User: How does this starting minibinder sit on its target, peroxiredoxin Rv2238c/MT2298 from Tissierellia?

Starting design: MSLERAVEILENAVDEAEENGEDPLELLRKVIAVILYVFRGDEDYEELREAAAEIYEEALYEEER

Target: MSIIEKGQKAPEFDLTNQRGDHIKLSDYKGKYVLLSWHPLAFTPVCTDQMRDLEANYGFFTDHNTEVLGMSVDPQPSKKVWAETLCLSNLNILSDFKPLGEVSKAYGVWQEHSGSSGRAVVLVGPDGTVLWSHKYEDSIKPDIEKIKEIVSQCK

Modelled complex:
Amino acid sequence: MSIIEKGQKAPEFDLTNQRGDHIKLSDYKGKYVLLSWHPLAFTPVCTDQMRDLEANYGFFTDHNTEVLGMSVDPQPSKKVWAETLCLSNLNILSDFKPLGEVSKAYGVWQEHSGSSGRAVVLVGPDGTVLWSHKYEDSIKPDIEKIKEIVSQCK
Amino acid sequence: MSLERAVEILENAVDEAEENGEDPLELLRKVIAVILYVFRGDEDYEELREAAAEIYEEALYEEER
């Protein structure tokens, strides 16, 4: 029900990105990982959310932080959407099969819509959650606030 | 994103739908909506909108044959 909190161990996952590559959380041991959930691809707020992350990808890289977009959309949809948005760096992962398994483990699943809510989780280098926030679906996460939080990590 | 790249994405969307087993018109509508949303306020917006309309009309014609 509630979003995963600071101090909890981040659940492992093995999901495909828009290109069909397998992306595991454990691949990023030693790095910070910013997990950014949205409800559904091809919608305006989700589009702006992903474009904010792509536009700031260099900032995250400079702060030893990997960034992953998350939703239940299947991999073929992620492929077309990523091409449409010209996502050169950002991986967007498909939590489709089993539907929403990862979003449920992180406490961001919305049963009424059959999709994840809008949420951000920052995972530290040892796999422990450092920060998390659940947004209303209509509210784009403030990219400058997220950058501030990341910049405060050591 | 350049106008040329945006038009290329639109032109490829029908082939992408067929490859994925999706309804070509439905996917094309979604891609058009996203691209026009991204281009809002761009000096090439109207040219892109016209190109998108032509691509959609061509796809509609092919479905009706």

Reply: It leans on the target with its first two helices. Every structure and outcome here is computed, with nothing measured in an experiment.

On binder helix 1, Arg5, Ile9 and Asn20 meet target Cys86, Thr84 and Pro76 respectively. Binder Glu16 forms a salt bridge with target Lys79, close to the target's negative Glu83.

On binder helix 2, Leu27 touches target Val80, Lys30 and Val34 rest on target Phe42, and Val34 and Ile35 meet target Thr84. Binder Tyr37 lies against target Pro44, Thr47 and Asp48, and binder Val38 reaches target Arg51.

User: What would you expect the binder mutation p.Leu60Glu to do to binding?

Reply: Probably strengthen it, so this variant becomes the current lead. Neither side chain at this helix 3 position steadily touches the target, and binder Arg5 loses its packing on target Cys86. The contacts don't explain the predicted gain.

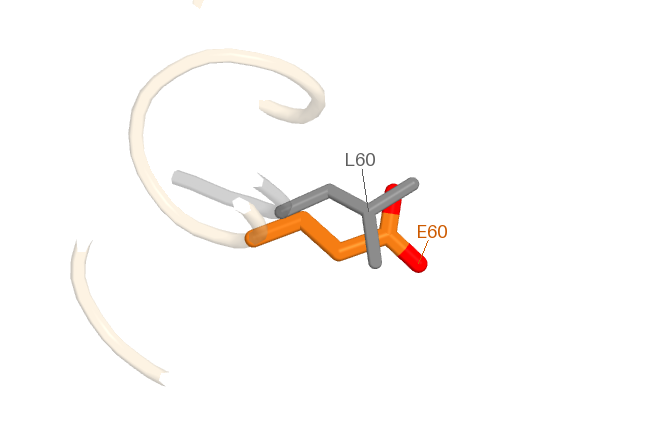
Binder p.Leu60Glu has its old side chain in gray and the new one in orange, with no target residue, otherwise blue, near enough to draw. Dashes in these pictures mark polar contacts in a single prediction; some don't hold up in repeat predictions, and the text doesn't count them.

User: Would you keep or drop a variant with p.Val34Ser and p.Glu58Gln?

Reply: Drop it; predicted binding suffers. Binder Val34 sits against target Phe42 and Thr84, while binder Glu58 has no lasting contact. The variant cannot be placed reliably. Polar serine may suit that aromatic neighbor poorly, but this trial doesn't separate the mutations.

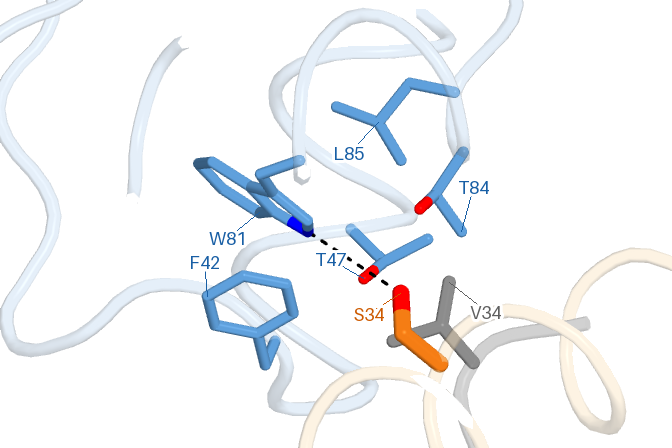
Binder p.Val34Ser is shown with target Phe42, Trp81 and Thr84.

User: Is the design a worse binder than the current lead after p.Lys30Leu and p.Val34Tyr?

Reply: Yes, it is predicted to bind far worse. Both original residues rest on target Phe42, and no trustworthy arrangement emerges for their replacements. Tyrosine could be too bulky here, though either mutation might be responsible.

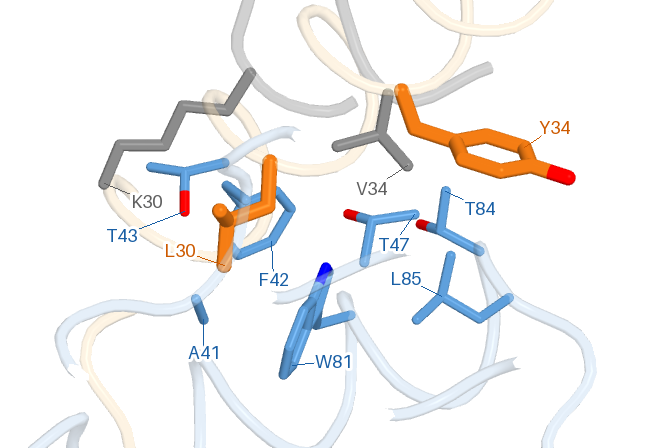
Binder p.Lys30Leu and p.Val34Tyr are overlaid on the earlier pose near target Phe42 and Thr84.

User: What effect, if any, do you expect from p.Tyr37Glu?

Reply: Probably much weaker binding. Binder Tyr37 covers target Pro44, Thr47 and Asp48 and hydrogen-bonds to that aspartate. With glutamate, the binder's placement is uncertain. The likely cost is losing the ring and its hydroxyl while bringing a negative charge toward another.

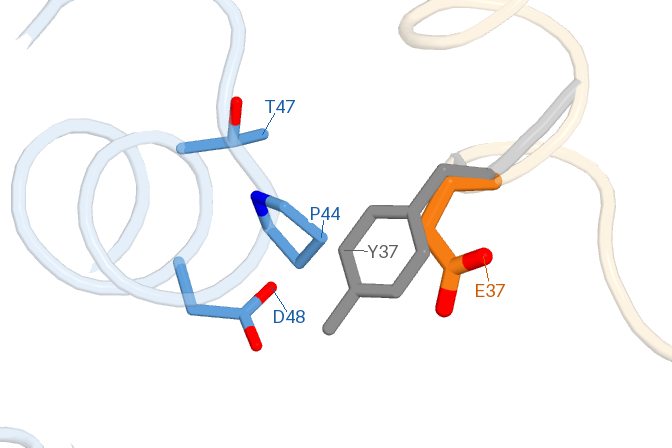
Binder p.Tyr37Glu is overlaid on the earlier pose beside target Pro44, Thr47 and Asp48.

User: Is a variant with p.Arg5Gln and p.Ile9Phe one to keep or drop?

Reply: Drop it; modelled binding suffers badly. In the current lead, Arg5 only grazes target Glu83 and Cys86, while Ile9 sits on target Thr84. The variant has no dependable pose. A rigid ring may not fit where isoleucine does, but losing the arginine could also matter.

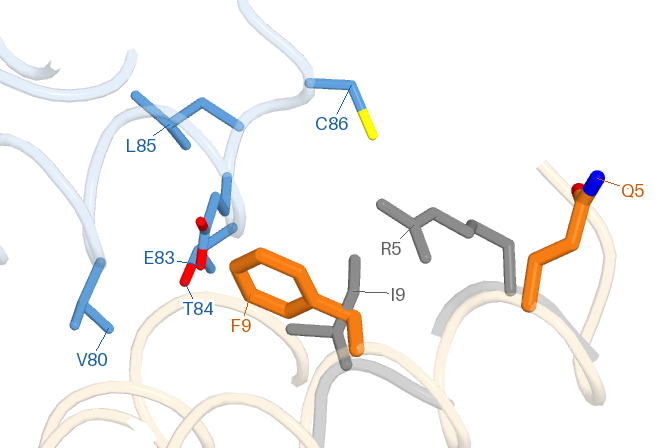
Binder p.Arg5Gln and p.Ile9Phe are overlaid on the earlier pose by target Glu83, Thr84 and Cys86.

User: Does p.Glu16Val make a worse binder than the current lead?

Reply: Yes, it is expected to bind worse. Binder Glu16 pairs with target Lys79 and touches target Val80, despite the like charge of target Glu83 nearby. Valine leaves the docking unresolved. In this version of the binder, the salt bridge may be worth more than relief from that repulsion.

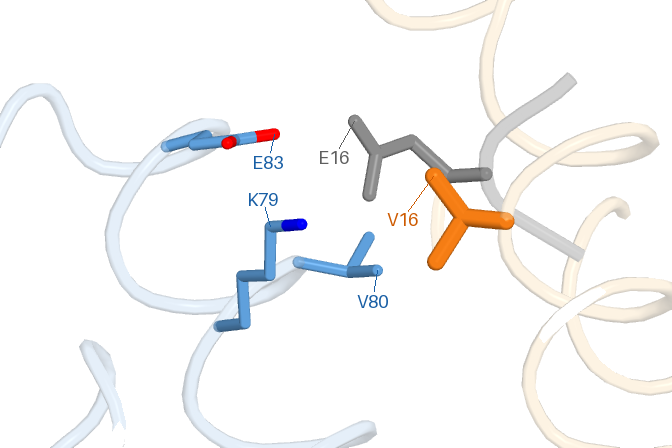
Binder p.Glu16Val appears with target Lys79, Val80 and Glu83.

User: What should p.Asn12Phe do to binding strength?

Reply: Probably increase it, and it joins the current lead. Binder Asn12 has no steady partner, whereas phenylalanine lies across target Lys79, Val80 and Glu83. The ring plausibly covers the valine and the carbon stems of its charged neighbors. Binder Arg5 also gains a salt bridge to target Glu83, and binder Glu16 is no longer close to that like charge.

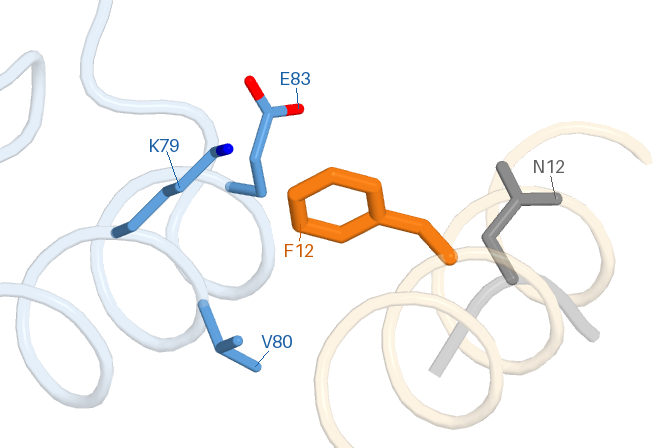
Binder p.Asn12Phe is drawn beside target Lys79, Val80 and Glu83.

User: Would you keep p.Val34Ala or drop it?

Reply: Drop it; computed binding falls sharply. Valine reaches target Phe42 and Thr84, and the alanine variant has no convincing placement. This lead may depend on the packing supplied by valine's extra methyl groups.

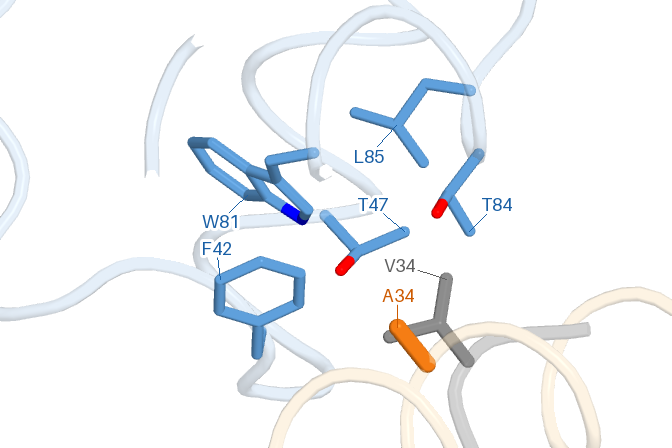
Binder p.Val34Ala is shown among target Phe42, Trp81 and Thr84.

User: Is binding worse with p.Glu22Met and p.Val31Ala?

Reply: No, it is predicted to be better, and both are carried forward. In the binder's loop, Glu22 has no stable contact, but Met22 reaches target Pro76. Binder position 31 only brushes target Phe42, Val80 and Thr84 either way. Binder Met1 now meets target Thr84 and Cys86, and binder Ile9 adds target Glu83. The wider packing may explain the gain, though neither mutation can be credited alone.

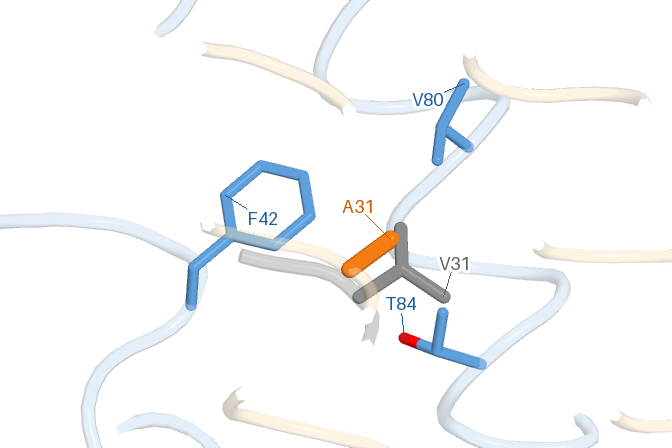
Binder p.Val31Ala appears with target Phe42, Val80 and Thr84.

User: How would you expect p.Val34Phe with p.Val38Ala to affect binding?

Reply: They probably weaken it greatly. Binder Val34 now nestles against target Phe42, Trp81 and Thr84, and binder Val38 touches target Arg51. The variant's contacts are too uncertain to read. Phenylalanine may overfill its space, alanine may give up useful packing, or both.

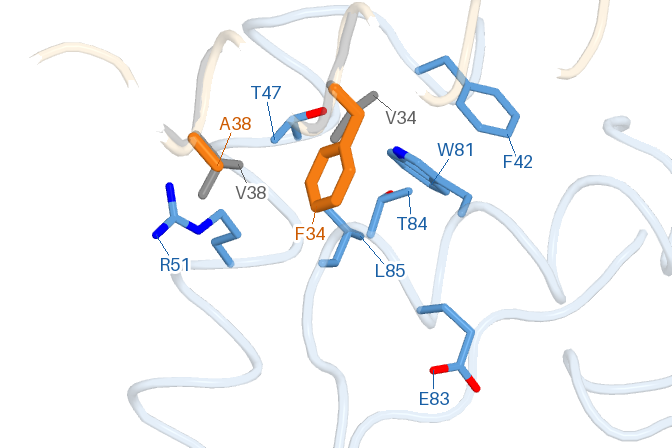
Binder p.Val34Phe and p.Val38Ala are overlaid on the earlier pose near target Phe42, Arg51, Trp81 and Thr84.

User: Would you keep or drop p.Lys30Leu by itself?

Reply: Drop it; predicted binding suffers severely. Binder Lys30 lies against target Phe42, and leucine yields no reliable complex. Lysine's long, flexible stem may follow the ring in a way that branched leucine cannot, while leaving its charge in water.

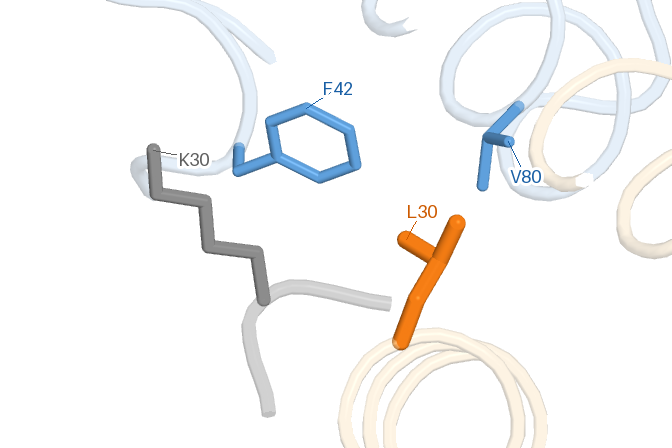
Binder p.Lys30Leu is overlaid on the earlier pose beside target Phe42 and Val80.

User: Do p.Met1Leu and p.Leu27Asn leave it worse than the current lead?

Reply: Yes, modelled binding is far worse. Binder Met1 touches target Thr84 and Cys86, while leucine keeps only the cysteine. Binder Leu27 presses against target Phe42 and Val80, which asparagine merely skims. Both sites lose packing, and a polar amide seems a poor match for that greasy patch, but their shares of the loss are unknown.

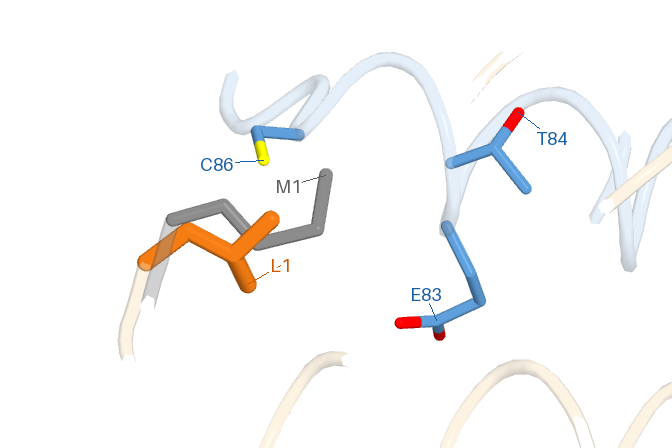
Binder p.Met1Leu is drawn with target Glu83, Thr84 and Cys86.

User: What do you expect from p.Glu16Val and p.Val34Ala together?

Reply: Probably stronger binding, so both enter the current lead. Binder Val16 keeps glutamate's contacts with target Pro76 and Val80 but gives up target Lys79, salt bridge included. Binder Ala34 keeps valine's contacts with target Phe42 and Thr84 and loses target Trp81.

These contacts don't explain the gain, and each mutation alone lowers predicted binding in an earlier lead. Perhaps the packing added since then makes them tolerable, or perhaps they help each other.

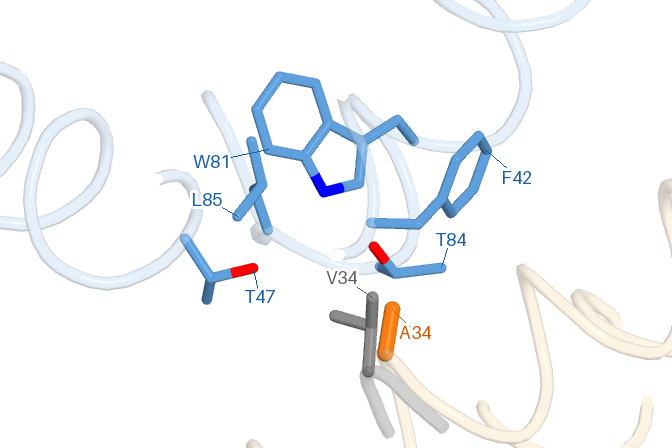
Binder p.Val34Ala appears beside target Phe42, Trp81 and Thr84.

User: Should p.Ala13Leu be kept or dropped?

Reply: Dropped; binding is expected to suffer greatly. Binder Ala13 sits directly on target Val80, and the leucine variant finds no clear seat. There is probably room for little more than a methyl group between the helices here.

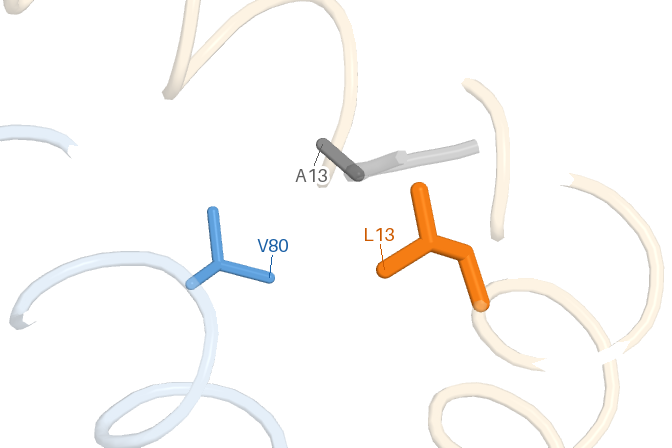
Binder p.Ala13Leu is overlaid on the earlier pose next to target Val80.

User: Is it a worse binder after p.Leu27Tyr and p.Ile35Met?

Reply: Yes, far worse by prediction. In the current lead, Leu27 meets target Phe42 and Ser77, and Ile35 has no persistent contact. How the variant docks is unclear. Crowding by tyrosine is plausible, but an effect of methionine cannot be excluded.

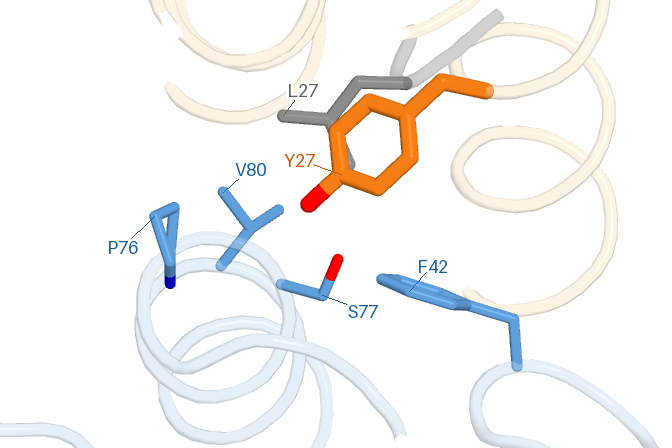
Binder p.Leu27Tyr is shown with target Phe42, Pro76, Ser77 and Val80.

User: What would p.Ile35Asn and p.Tyr37Ala do to binding?

Reply: Probably weaken it a great deal. Binder Ala37 loses the tyrosine's hold on target Pro44, Thr47 and Asp48, including the hydrogen bond. Binder position 35 goes from no steady contact to grazing target Thr84, and binder Met1 lets go of target Cys86. The missing tyrosine is the likelier cause, given p.Tyr37Glu, though this trial doesn't isolate it.

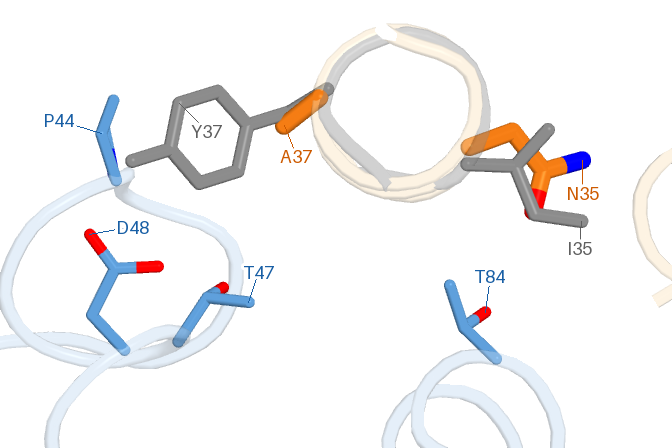
Binder p.Ile35Asn and p.Tyr37Ala appear with target Pro44, Thr47, Asp48 and Thr84.

User: Would you keep or drop p.Ile35Leu with p.Val38Ile?

Reply: Keep both; predicted binding improves. Binder Leu35 settles on target Thr84, where isoleucine has no steady contact. Binder Ile38 rests against target Thr47 and Thr84, whereas valine only skims those and target Arg51. Binder Ala34 loses target Thr84. Together, the shifted branch and extra carbon seem to fit this surface more closely.

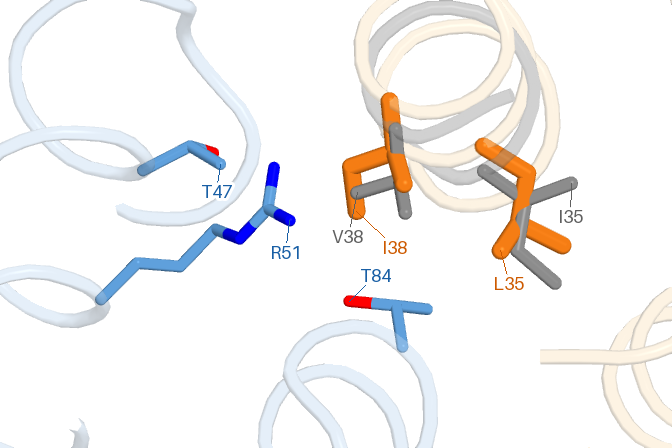
Binder p.Ile35Leu and p.Val38Ile are drawn with target Thr47, Arg51 and Thr84.

User: Which design comes out best overall?

Reply: That last variant, carrying p.Asn12Phe, p.Glu16Val, p.Glu22Met, p.Val31Ala, p.Val34Ala, p.Ile35Leu, p.Val38Ile and p.Leu60Glu. It is predicted to bind far better than the start, with a confidently modelled interface.

Final design: MSLERAVEILEFAVDVAEENGMDPLELLRKAIAALLYIFRGDEDYEELREAAAEIYEEAEYEEER

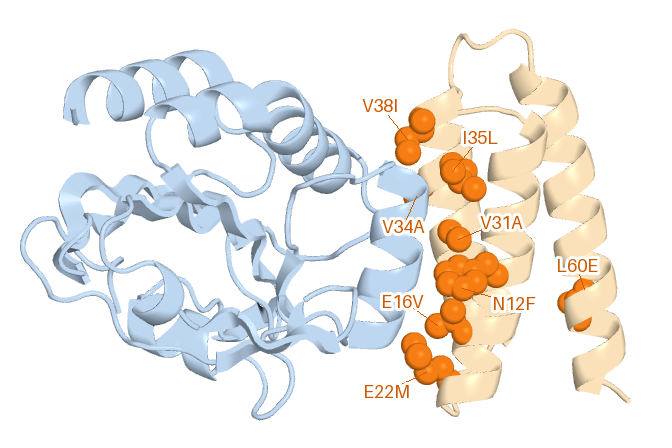
The final complex shows the target in pale blue and the binder in pale orange, with side chains that differ from the start as orange spheres.

User: What does this target want from a binder?

Reply: The predictions favor closely fitted, mostly nonpolar packing over target Phe42 and the target helix from Pro76 to Thr84. That means an aromatic ring at binder position 12, across target Lys79, Val80 and Glu83, and aliphatic side chains at binder positions 9, 27, 35 and 38. Binder Val16, Asn20 and Met22 gather around target Pro76, while binder Met1 covers target Thr84 and Cys86.

They also favor binder Tyr37, with its packing and hydrogen bond to target Asp48, and the long stem of binder Lys30 on target Phe42. Binder Arg5 supplies a salt bridge to target Glu83.

On the binder, they argue against enlarging Ala13, replacing Tyr37 or putting leucine at 30. Less certainly, because these come in paired mutations, they disfavor aromatic rings at 9, 27 and 34 and small polar residues at 27 and 34. Binder Val16 and Ala34 are favored only together in a more extensively packed design, so judge those positions alongside the rest of the interface.